# Substitutions in a nanobody against a molybdopterin synthase subunit

The target is a bacterial molybdopterin synthase sulfur carrier subunit.

Target sequence: MSIITVKIPTPLRPLTAGQAEVKIEGATVGEVLRKMDSQFKGFGDRVLDDGQTVKRFINVFVNEDNIRDKKELDTELKNGDTISILPSIAGGKLATKRHKIYKKFL

Starting nanobody, numbered sequentially along the chain: QVQLQESGGGLVQAGGSLRLSCAASGSIVSKNVMTWYRQAPGKQREWVATMVSENRLLYASSVEGRFTLSRDNAKNTVYLQMNSLKPEDTAVYYCNLLQGMVQYWGQGTQVTVSS

The predicted pose of the binder on its target:
């Protein structure tokens, strides 16, 4: 069983009752995000299109890597991984690493 | 341009009530996430309450049962009814509209609760 930390960017924290982090069990990014929507009704509408893809203005990272460069929602998770949900700041491929661009959202 | 205007703040005795309003232009409150924050002098800004949708209202534990969100879609306005006010509720209250991942802020309205 993989226990995942989901880091919530400041703009979305109202959807999680002000929480900056949520612990969720899941094997893939998609599973974790759908569980987040079940636990925090309305969360999915702000992050996913029709429950199937990440919205164009959202980037999702596993640790430091953008899932758009991996298997997207099918990206596998390991125990202790961190999922970060952040805005897309530049055209998709330019935001492949999380470090410098996202400080103002954390 | 999205603009938010808070109103309804003021001075009130402990135990009293105030209703804050947040009128929006350039965006529709019923289609977006609306949040109230507050900030007391020398403290970090604190989440107070969020209208995710008409059917999902969230409150900080410090205000639950005392504060109530509502909205008037015709006036494109969200309200925060604040009852049983305490001196600890003294702060500048800010309205926030989240459209996508872009936040819009009002200038804030001062609430002062005297003992």
């Amino acid at each position: 069983m993989s226990i995942i930390t989901v880091k919530i960017p400041t703009p979305l924290r109202p959807l999680t009752a002000g929480q900056a982090e949520v612990k969720i069990e899941g094997a893939t990014v998609g599973e974790v995000l759908r569980k987040m929507d079940s636990q925090f009704k309305g969360f999915g509408d702000r992050v996913l299109d029709d429950g199937q893809t990440v919205k164009r203005f959202i980037n999702v990272f596993v640790n430091e890597d953008n899932i758009r460069d991996k298997k997207e929602l099918d990206t596998e998770l390991k125990n202790g991984d961190t999922i970060s949900i952040l805005p897309s700041i530049a055209g998709g491929k330019l935001a492949t690493k999380r470090h410098k661009i996202y400080k103002k959202f954390l | 341009q999205v603009q938010l205007q808070e109103s309804g703040g003021g001075l009130v005795q402990a135990g009293g009530s105030l209703r804050l309003s947040c009128a929006a232009s350039g965006s529709i409150v019923s289609k977006n996430v609306m949040t109230w924050y507050r900030q007391a002098p020398g403290k970090q800004r604190e989440w107070v309450a969020t209208m995710v949708s008409e059917n999902r209202l969230l409150y900080a534990s410090s205000v639950e049962g005392r504060f109530t969100l509502s909205r008037d879609n015709a006036k494109n306005t969200v309200y925060l009814q604040m009852n049983s006010l305490k001196p600890e509720d003294t702060a500048v209250y800010y309205c926030n509209l989240l459209q996508g991942m872009v936040q819009y802020w009002g200038q804030g309205t001062q609430v002062t609760v005297s003992s």

All structures and binding outcomes here are computational predictions, and none comes from an experiment.

1. L98R, in CDR3, ranks far worse than the starting design, which remains the running best. Binder Leu98 lies against Pro11 in a target helix, whereas the arginine candidate has no reliably modelled binding pose. A long, charged side chain is probably a poor partner for the nonpolar proline ring.

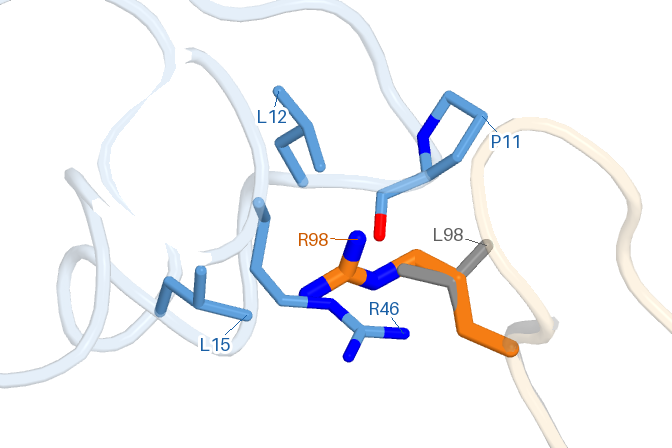
L98R on the earlier pose near target Pro11 and Leu12, with the old side chain gray, the new one orange and target residues blue. Here and below, any dashes link polar atoms that lie close in one sampled model; a bond that most other predictions lack is treated as absent in the text.

2. R56F, in CDR2, gives a large predicted loss. Binder Arg56 rests against target Phe40 and Lys41 and hydrogen-bonds to their backbone. Phenylalanine cannot make such bonds, which may be part of why this candidate finds no dependable pose.

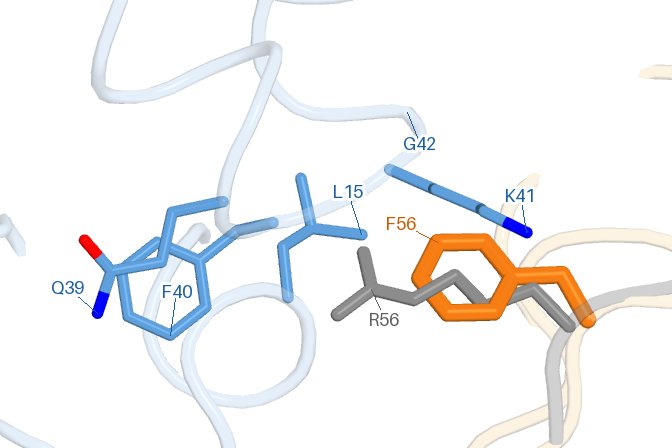
R56F near target Phe40, Lys41 and Gly42.

3. R56F together with L98I also ranks far worse, and the placement is again uncertain. Isoleucine keeps nonpolar the binder position that faces target Pro11, but it does not rescue R56F. Its own effect is unknown, since R56F alone already causes a large loss.

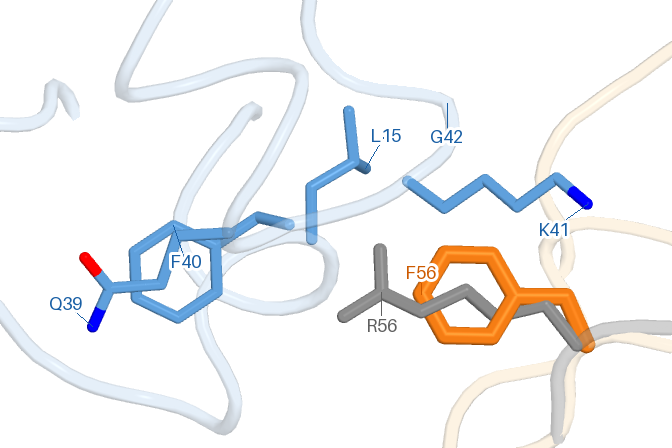
R56F on the earlier pose, beside target Phe40 and Lys41.

4. Q103M, in CDR3, yields a predicted gain and becomes the running best. Both the old glutamine and the new methionine touch target Pro11, and binder Val52 gains contact with target Gly42. Exchanging a polar amide for a flexible, nonpolar side chain plausibly suits the proline ring.

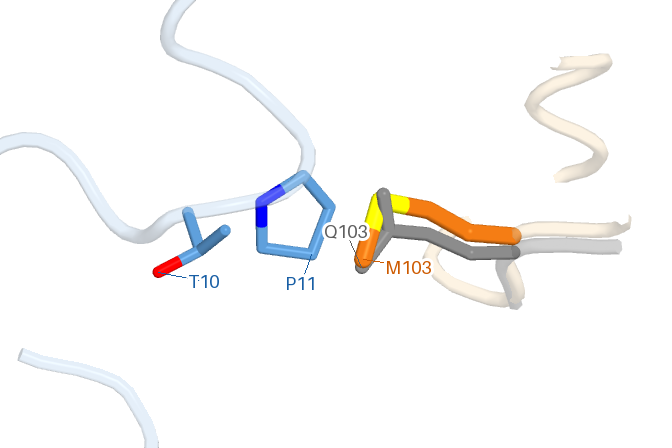
Q103M beside target Thr10 and Pro11.

5. K31I and N32R in CDR1, with V52I and R56E in CDR2, rank far worse. Binder Lys31 and Asn32 only graze target Arg46, Val52 meets target Leu15 and Gly42, and Arg56 bonds to the backbone of target Leu15, Phe40 and Lys41. The candidate has no trustworthy pose. Glutamate cannot donate those hydrogen bonds, and the new arginine might repel target Arg46, but neither effect is isolated.

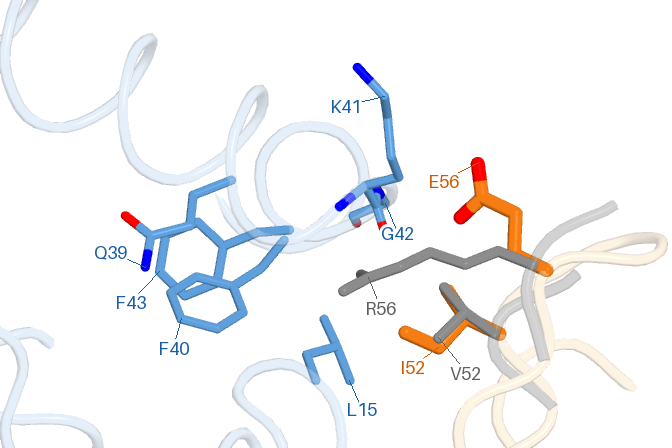
R56E and V52I on the earlier pose, near target Leu15, Phe40, Lys41 and Gly42.

6. With V33N in CDR1 and G100T in CDR3, the predicted loss is large. Binder Val33 sits against target Leu15 and Arg46, which asparagine hardly reaches, and binder Arg56 loses its backbone bonds to target Phe40 and Lys41. New contacts, from binder Thr100 to target Phe57 and binder Met103 to target Thr10, do not compensate. Placing a polar group beside the target's leucine is one plausible cost.

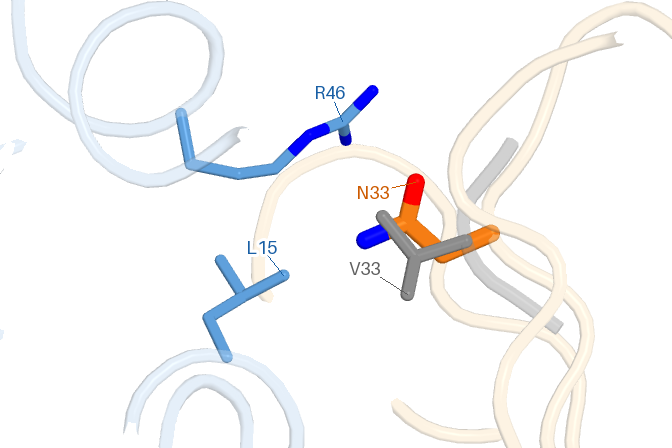
V33N beside target Leu15 and Arg46.

7. N32K, T35A, G100L and M103H together rank far worse, with no well-defined pose. In the running best, binder Thr35 and Met103 cover target Pro14 and Pro11, while binder Asn32 and Gly100 only brush target Arg46 and Phe57. A smaller alanine and a more polar histidine could weaken both proline contacts, although the other substitutions may contribute.

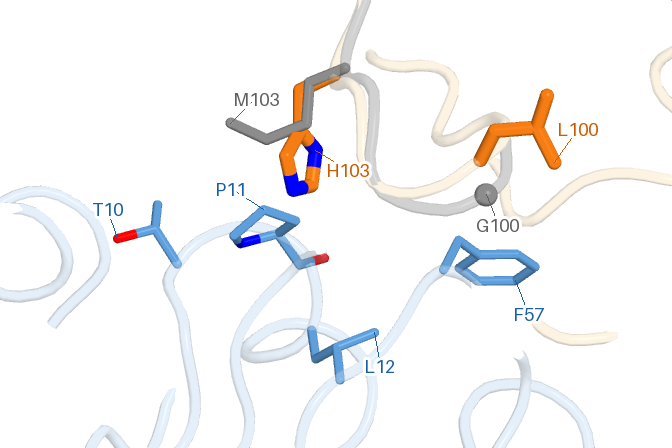
M103H and G100L on the earlier pose, near target Pro11 and Phe57.

8. R56H alone produces a predicted loss. Histidine keeps the packing and backbone hydrogen bond to target Lys41, but lacks arginine's contacts with target Leu15 and Phe40. Binder Val33 also leaves target Leu15, and binder Val52 leaves target Gly42. The shorter side chain seems to replace arginine only partly in this setting.

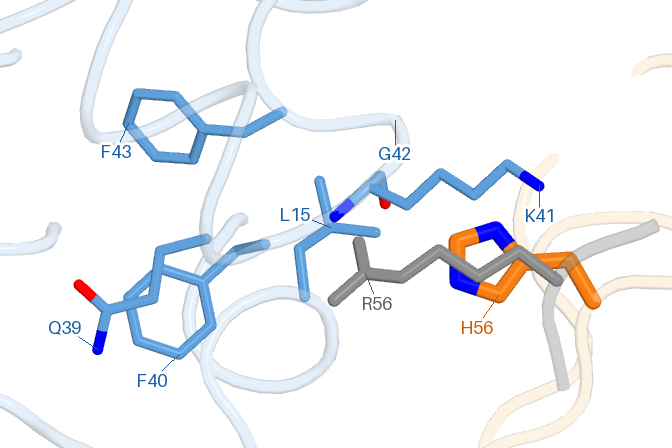
R56H near target Leu15, Phe40 and Lys41.

9. The CDR3 substitutions L98W, G100Y, M101F and M103L rank far worse. Binder Leu98 and Met103 normally meet target Pro11, and Met101 reaches across target Pro9, Pro11, Leu12, Phe57, Ile58 and Pro87. The candidate cannot be placed with confidence. Its bulky aromatic rings may crowd this patch, suggesting that shape matters as well as hydrophobicity.

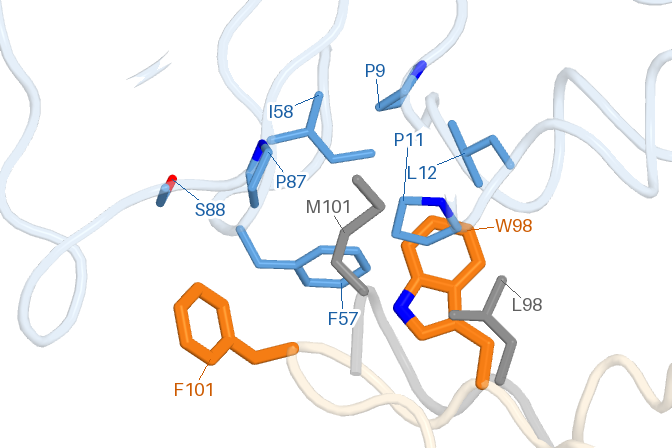
M101F and L98W on the earlier pose, near target Pro11, Leu12, Ile58 and Pro87.

10. The CDR2 substitutions T50S, V52I, S53D and R56H rank better, and all are carried into the running best. Binder Ser50 keeps threonine's contact with target Pro14 and adds a hydrogen bond to its backbone. Binder position 52 shifts from target Leu15 and Gly42 to Lys41, which Asp53 grazes and His56 touches without a hydrogen bond. Elsewhere, binder Trp47 gains target Gly18 and Met103 gains target Thr10, while Val33 loses target Arg46 and Met101 loses target Pro9 and Phe57. Because R56H alone is unfavorable, its companions appear to offset it, perhaps through the serine's new bond, but none can be credited individually.

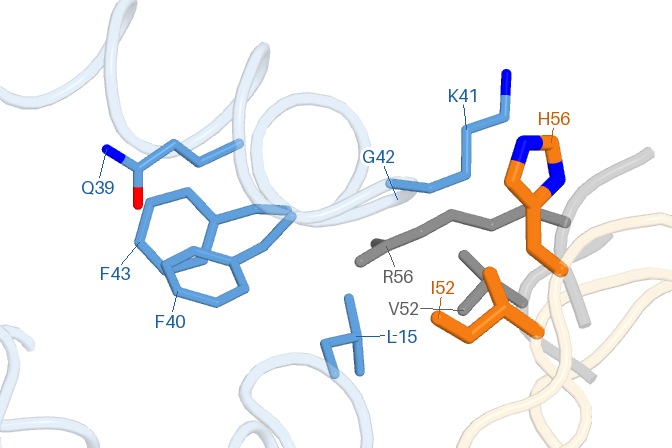
R56H and V52I near target Leu15, Phe40, Lys41 and Gly42.

11. L58Y in CDR2 with G100D in CDR3 ranks worse. Binder Leu58 contacts target Leu15, whereas tyrosine meets target Ala17 instead. Binder Asp100 and Met101 pick up target Phe57, and binder Ile52 moves from target Lys41 to Leu15. The loss may reflect the broken leucine pairing or a charge placed against an aromatic ring.

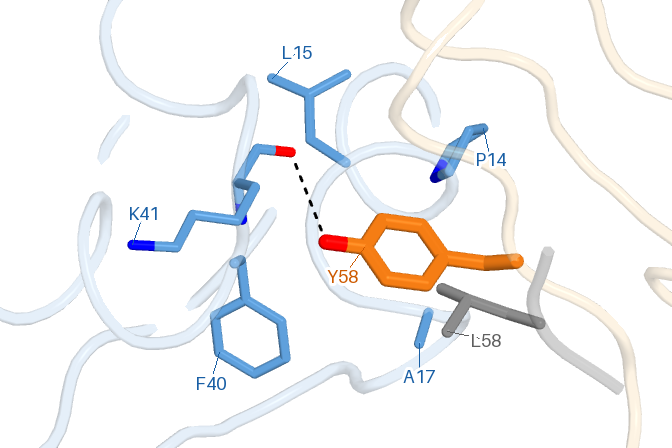
L58Y near target Leu15 and Ala17.

12. T35E, I52Q, H56Y and L98V bring a large predicted loss and leave the pose unresolved. They alter the binder's contacts with target Pro14 (Thr35), Lys41 (Ile52 and His56) and Pro11 (Leu98). A charge against one proline and a shorter side chain against the other are possible causes that this combination cannot separate.

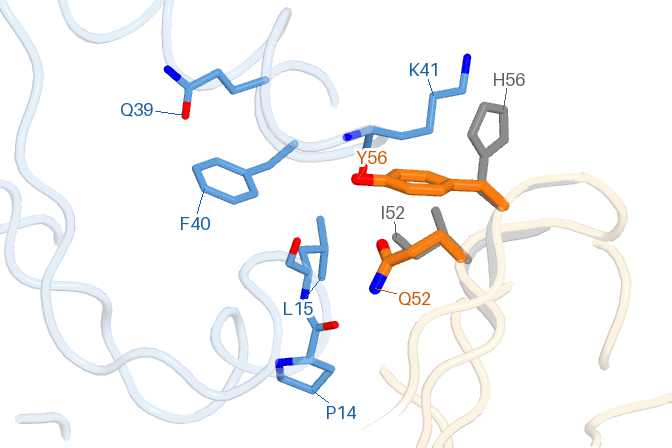
I52Q and H56Y on the earlier pose, near target Leu15, Phe40 and Lys41.

13. I28D in CDR1 and E54G in CDR2 give a predicted gain, and both enter the running best. Neither position touches the target steadily before or after, so direct contacts do not explain the result. Binder Trp47 gains target Pro14, Ile52 trades target Lys41 for Leu15, and Met103 loses target Thr10. Binder Asp53 now lies near the like-charged target Asp45, while forming a salt bridge with target Arg46. An indirect adjustment of the loops is possible.

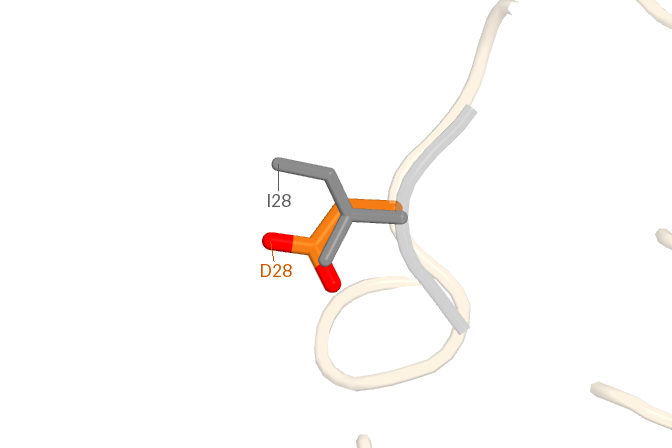
I28D, with no target residue close enough to be drawn.

14. V33L, I52R, D53P and G100Y rank far worse. Binder Leu33 adds target Pro14 to its Leu15 contact, and Arg52 extends from target Leu15 to Lys41 and Gly42, bonding to the Lys41 backbone. Binder Tyr100 meets target Phe57 and makes a backbone hydrogen bond with target Arg46, and Met101 regains target Pro9. Proline at binder position 53, however, removes the salt bridge to target Arg46 and may constrain CDR2. The added contacts evidently do not ensure a better ranking.

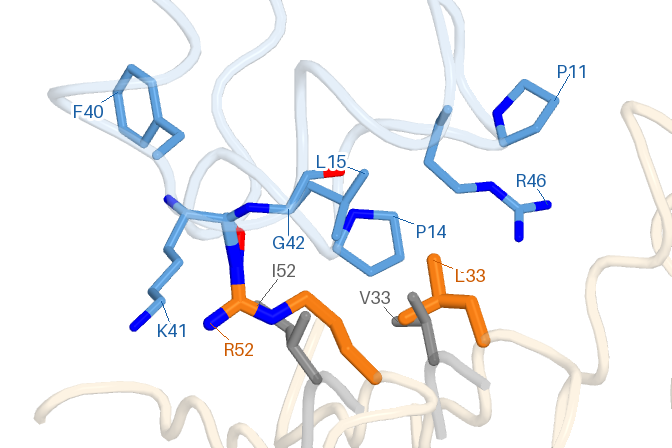
I52R and V33L near target Pro14, Leu15, Lys41 and Gly42.

15. For S50P, D53P, G100V and M101S, the predicted loss is large and no reliable pose emerges. The prolines remove the binder side chains that bond to target Pro14 and Arg46. Serine is probably too small and polar to replace binder Met101 against target Pro11, Leu12, Ile58 and Pro87. Any of these changes could contribute.

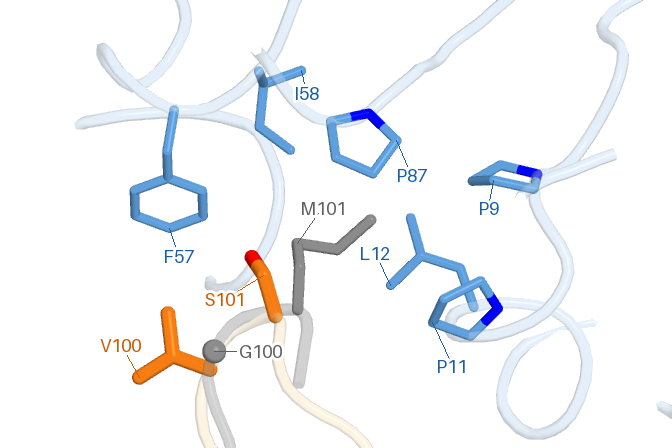
M101S and G100V on the earlier pose, near target Pro11, Leu12, Ile58 and Pro87.

16. N32Y, I52E, L58Y and L98V rank far worse, without a credible pose. Binder Ile52 and Leu58 both rest on target Leu15 in the running best, so the candidate introduces a charge and a larger ring at one nonpolar spot. It also shortens binder Leu98 opposite target Pro11. Poorer packing at either site is a reasonable inference.

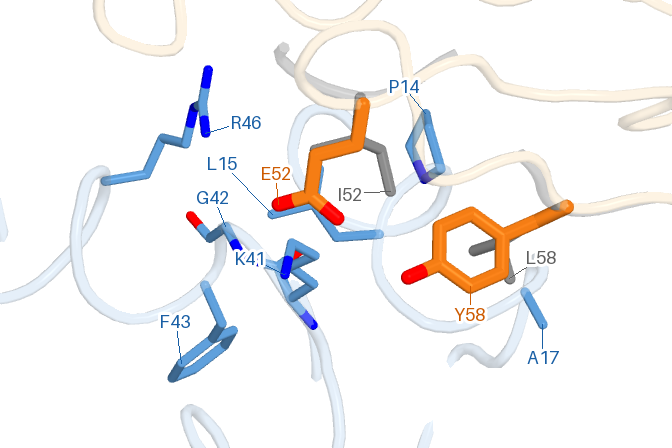
I52E and L58Y on the earlier pose, near target Pro14, Leu15 and Ala17.

17. V33S with S50G results in a large predicted loss, and the placement is uncertain. Serine reduces the nonpolar surface that binder Val33 offers target Leu15, while glycine removes the binder hydroxyl available to the backbone of target Pro14. Both changes probably loosen the fit to this helix.

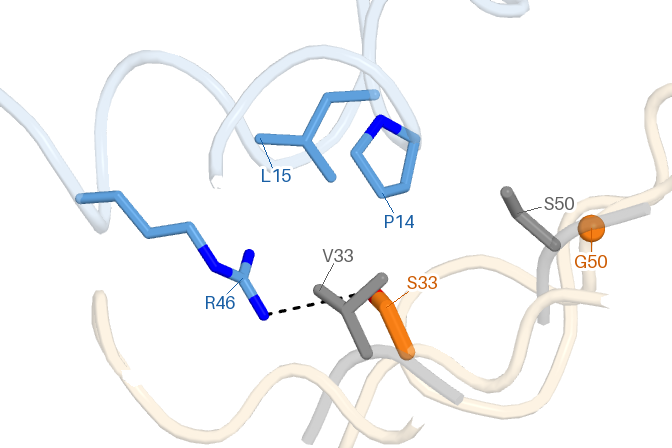
V33S and S50G near target Pro14, Leu15 and Arg46.

Candidate 13 is the best overall, carrying I28D, T50S, V52I, S53D, E54G, R56H and Q103M. It ranks far better than the starting design, and its interface is modelled with confidence.

Final sequence: QVQLQESGGGLVQAGGSLRLSCAASGSDVSKNVMTWYRQAPGKQREWVASMIDGNHLLYASSVEGRFTLSRDNAKNTVYLQMNSLKPEDTAVYYCNLLQGMVMYWGQGTQVTVSS

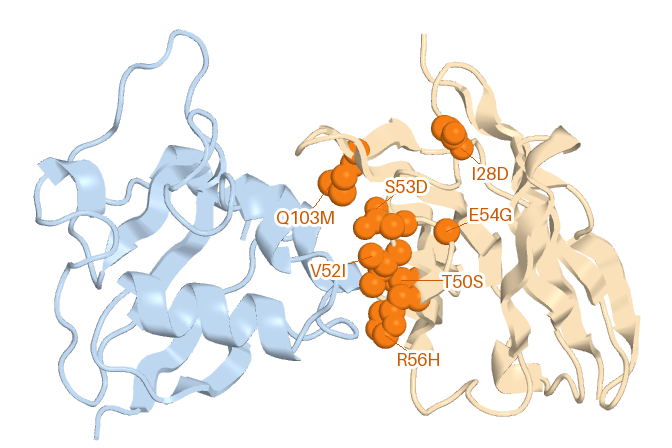
The final complex, with the target pale blue, the binder pale orange and side chains that differ from the start as orange spheres.

The predictions favor close, mostly nonpolar coverage of target Pro11, Pro14 and Leu15. Binder Leu98 and Met103 cover Pro11, and flexible Met101 extends from it to target Leu12, Ile58 and Pro87. Methionine over glutamine at binder position 103 is the only gain traced to a single substitution. Target Leu15 takes aliphatic side chains at binder positions 33, 52 and 58. Target Pro14 takes binder Thr35, a hydrogen-bonding Ser50 and framework Trp47, which also reaches target Ala17 and Gly18.

Around this core, the favored design pairs binder Asp53 with target Arg46 and places His56 against target Lys41. Histidine is favored there only alongside the other CDR2 substitutions, and arginine otherwise ranks better. The clearest substitutions to avoid are arginine at binder position 98 and phenylalanine at 56. Less certainly, because they occur only in combinations, the predictions disfavor polar or charged groups against target Leu15, bulky aromatics in CDR3, prolines in CDR2 and replacement of binder Gly100.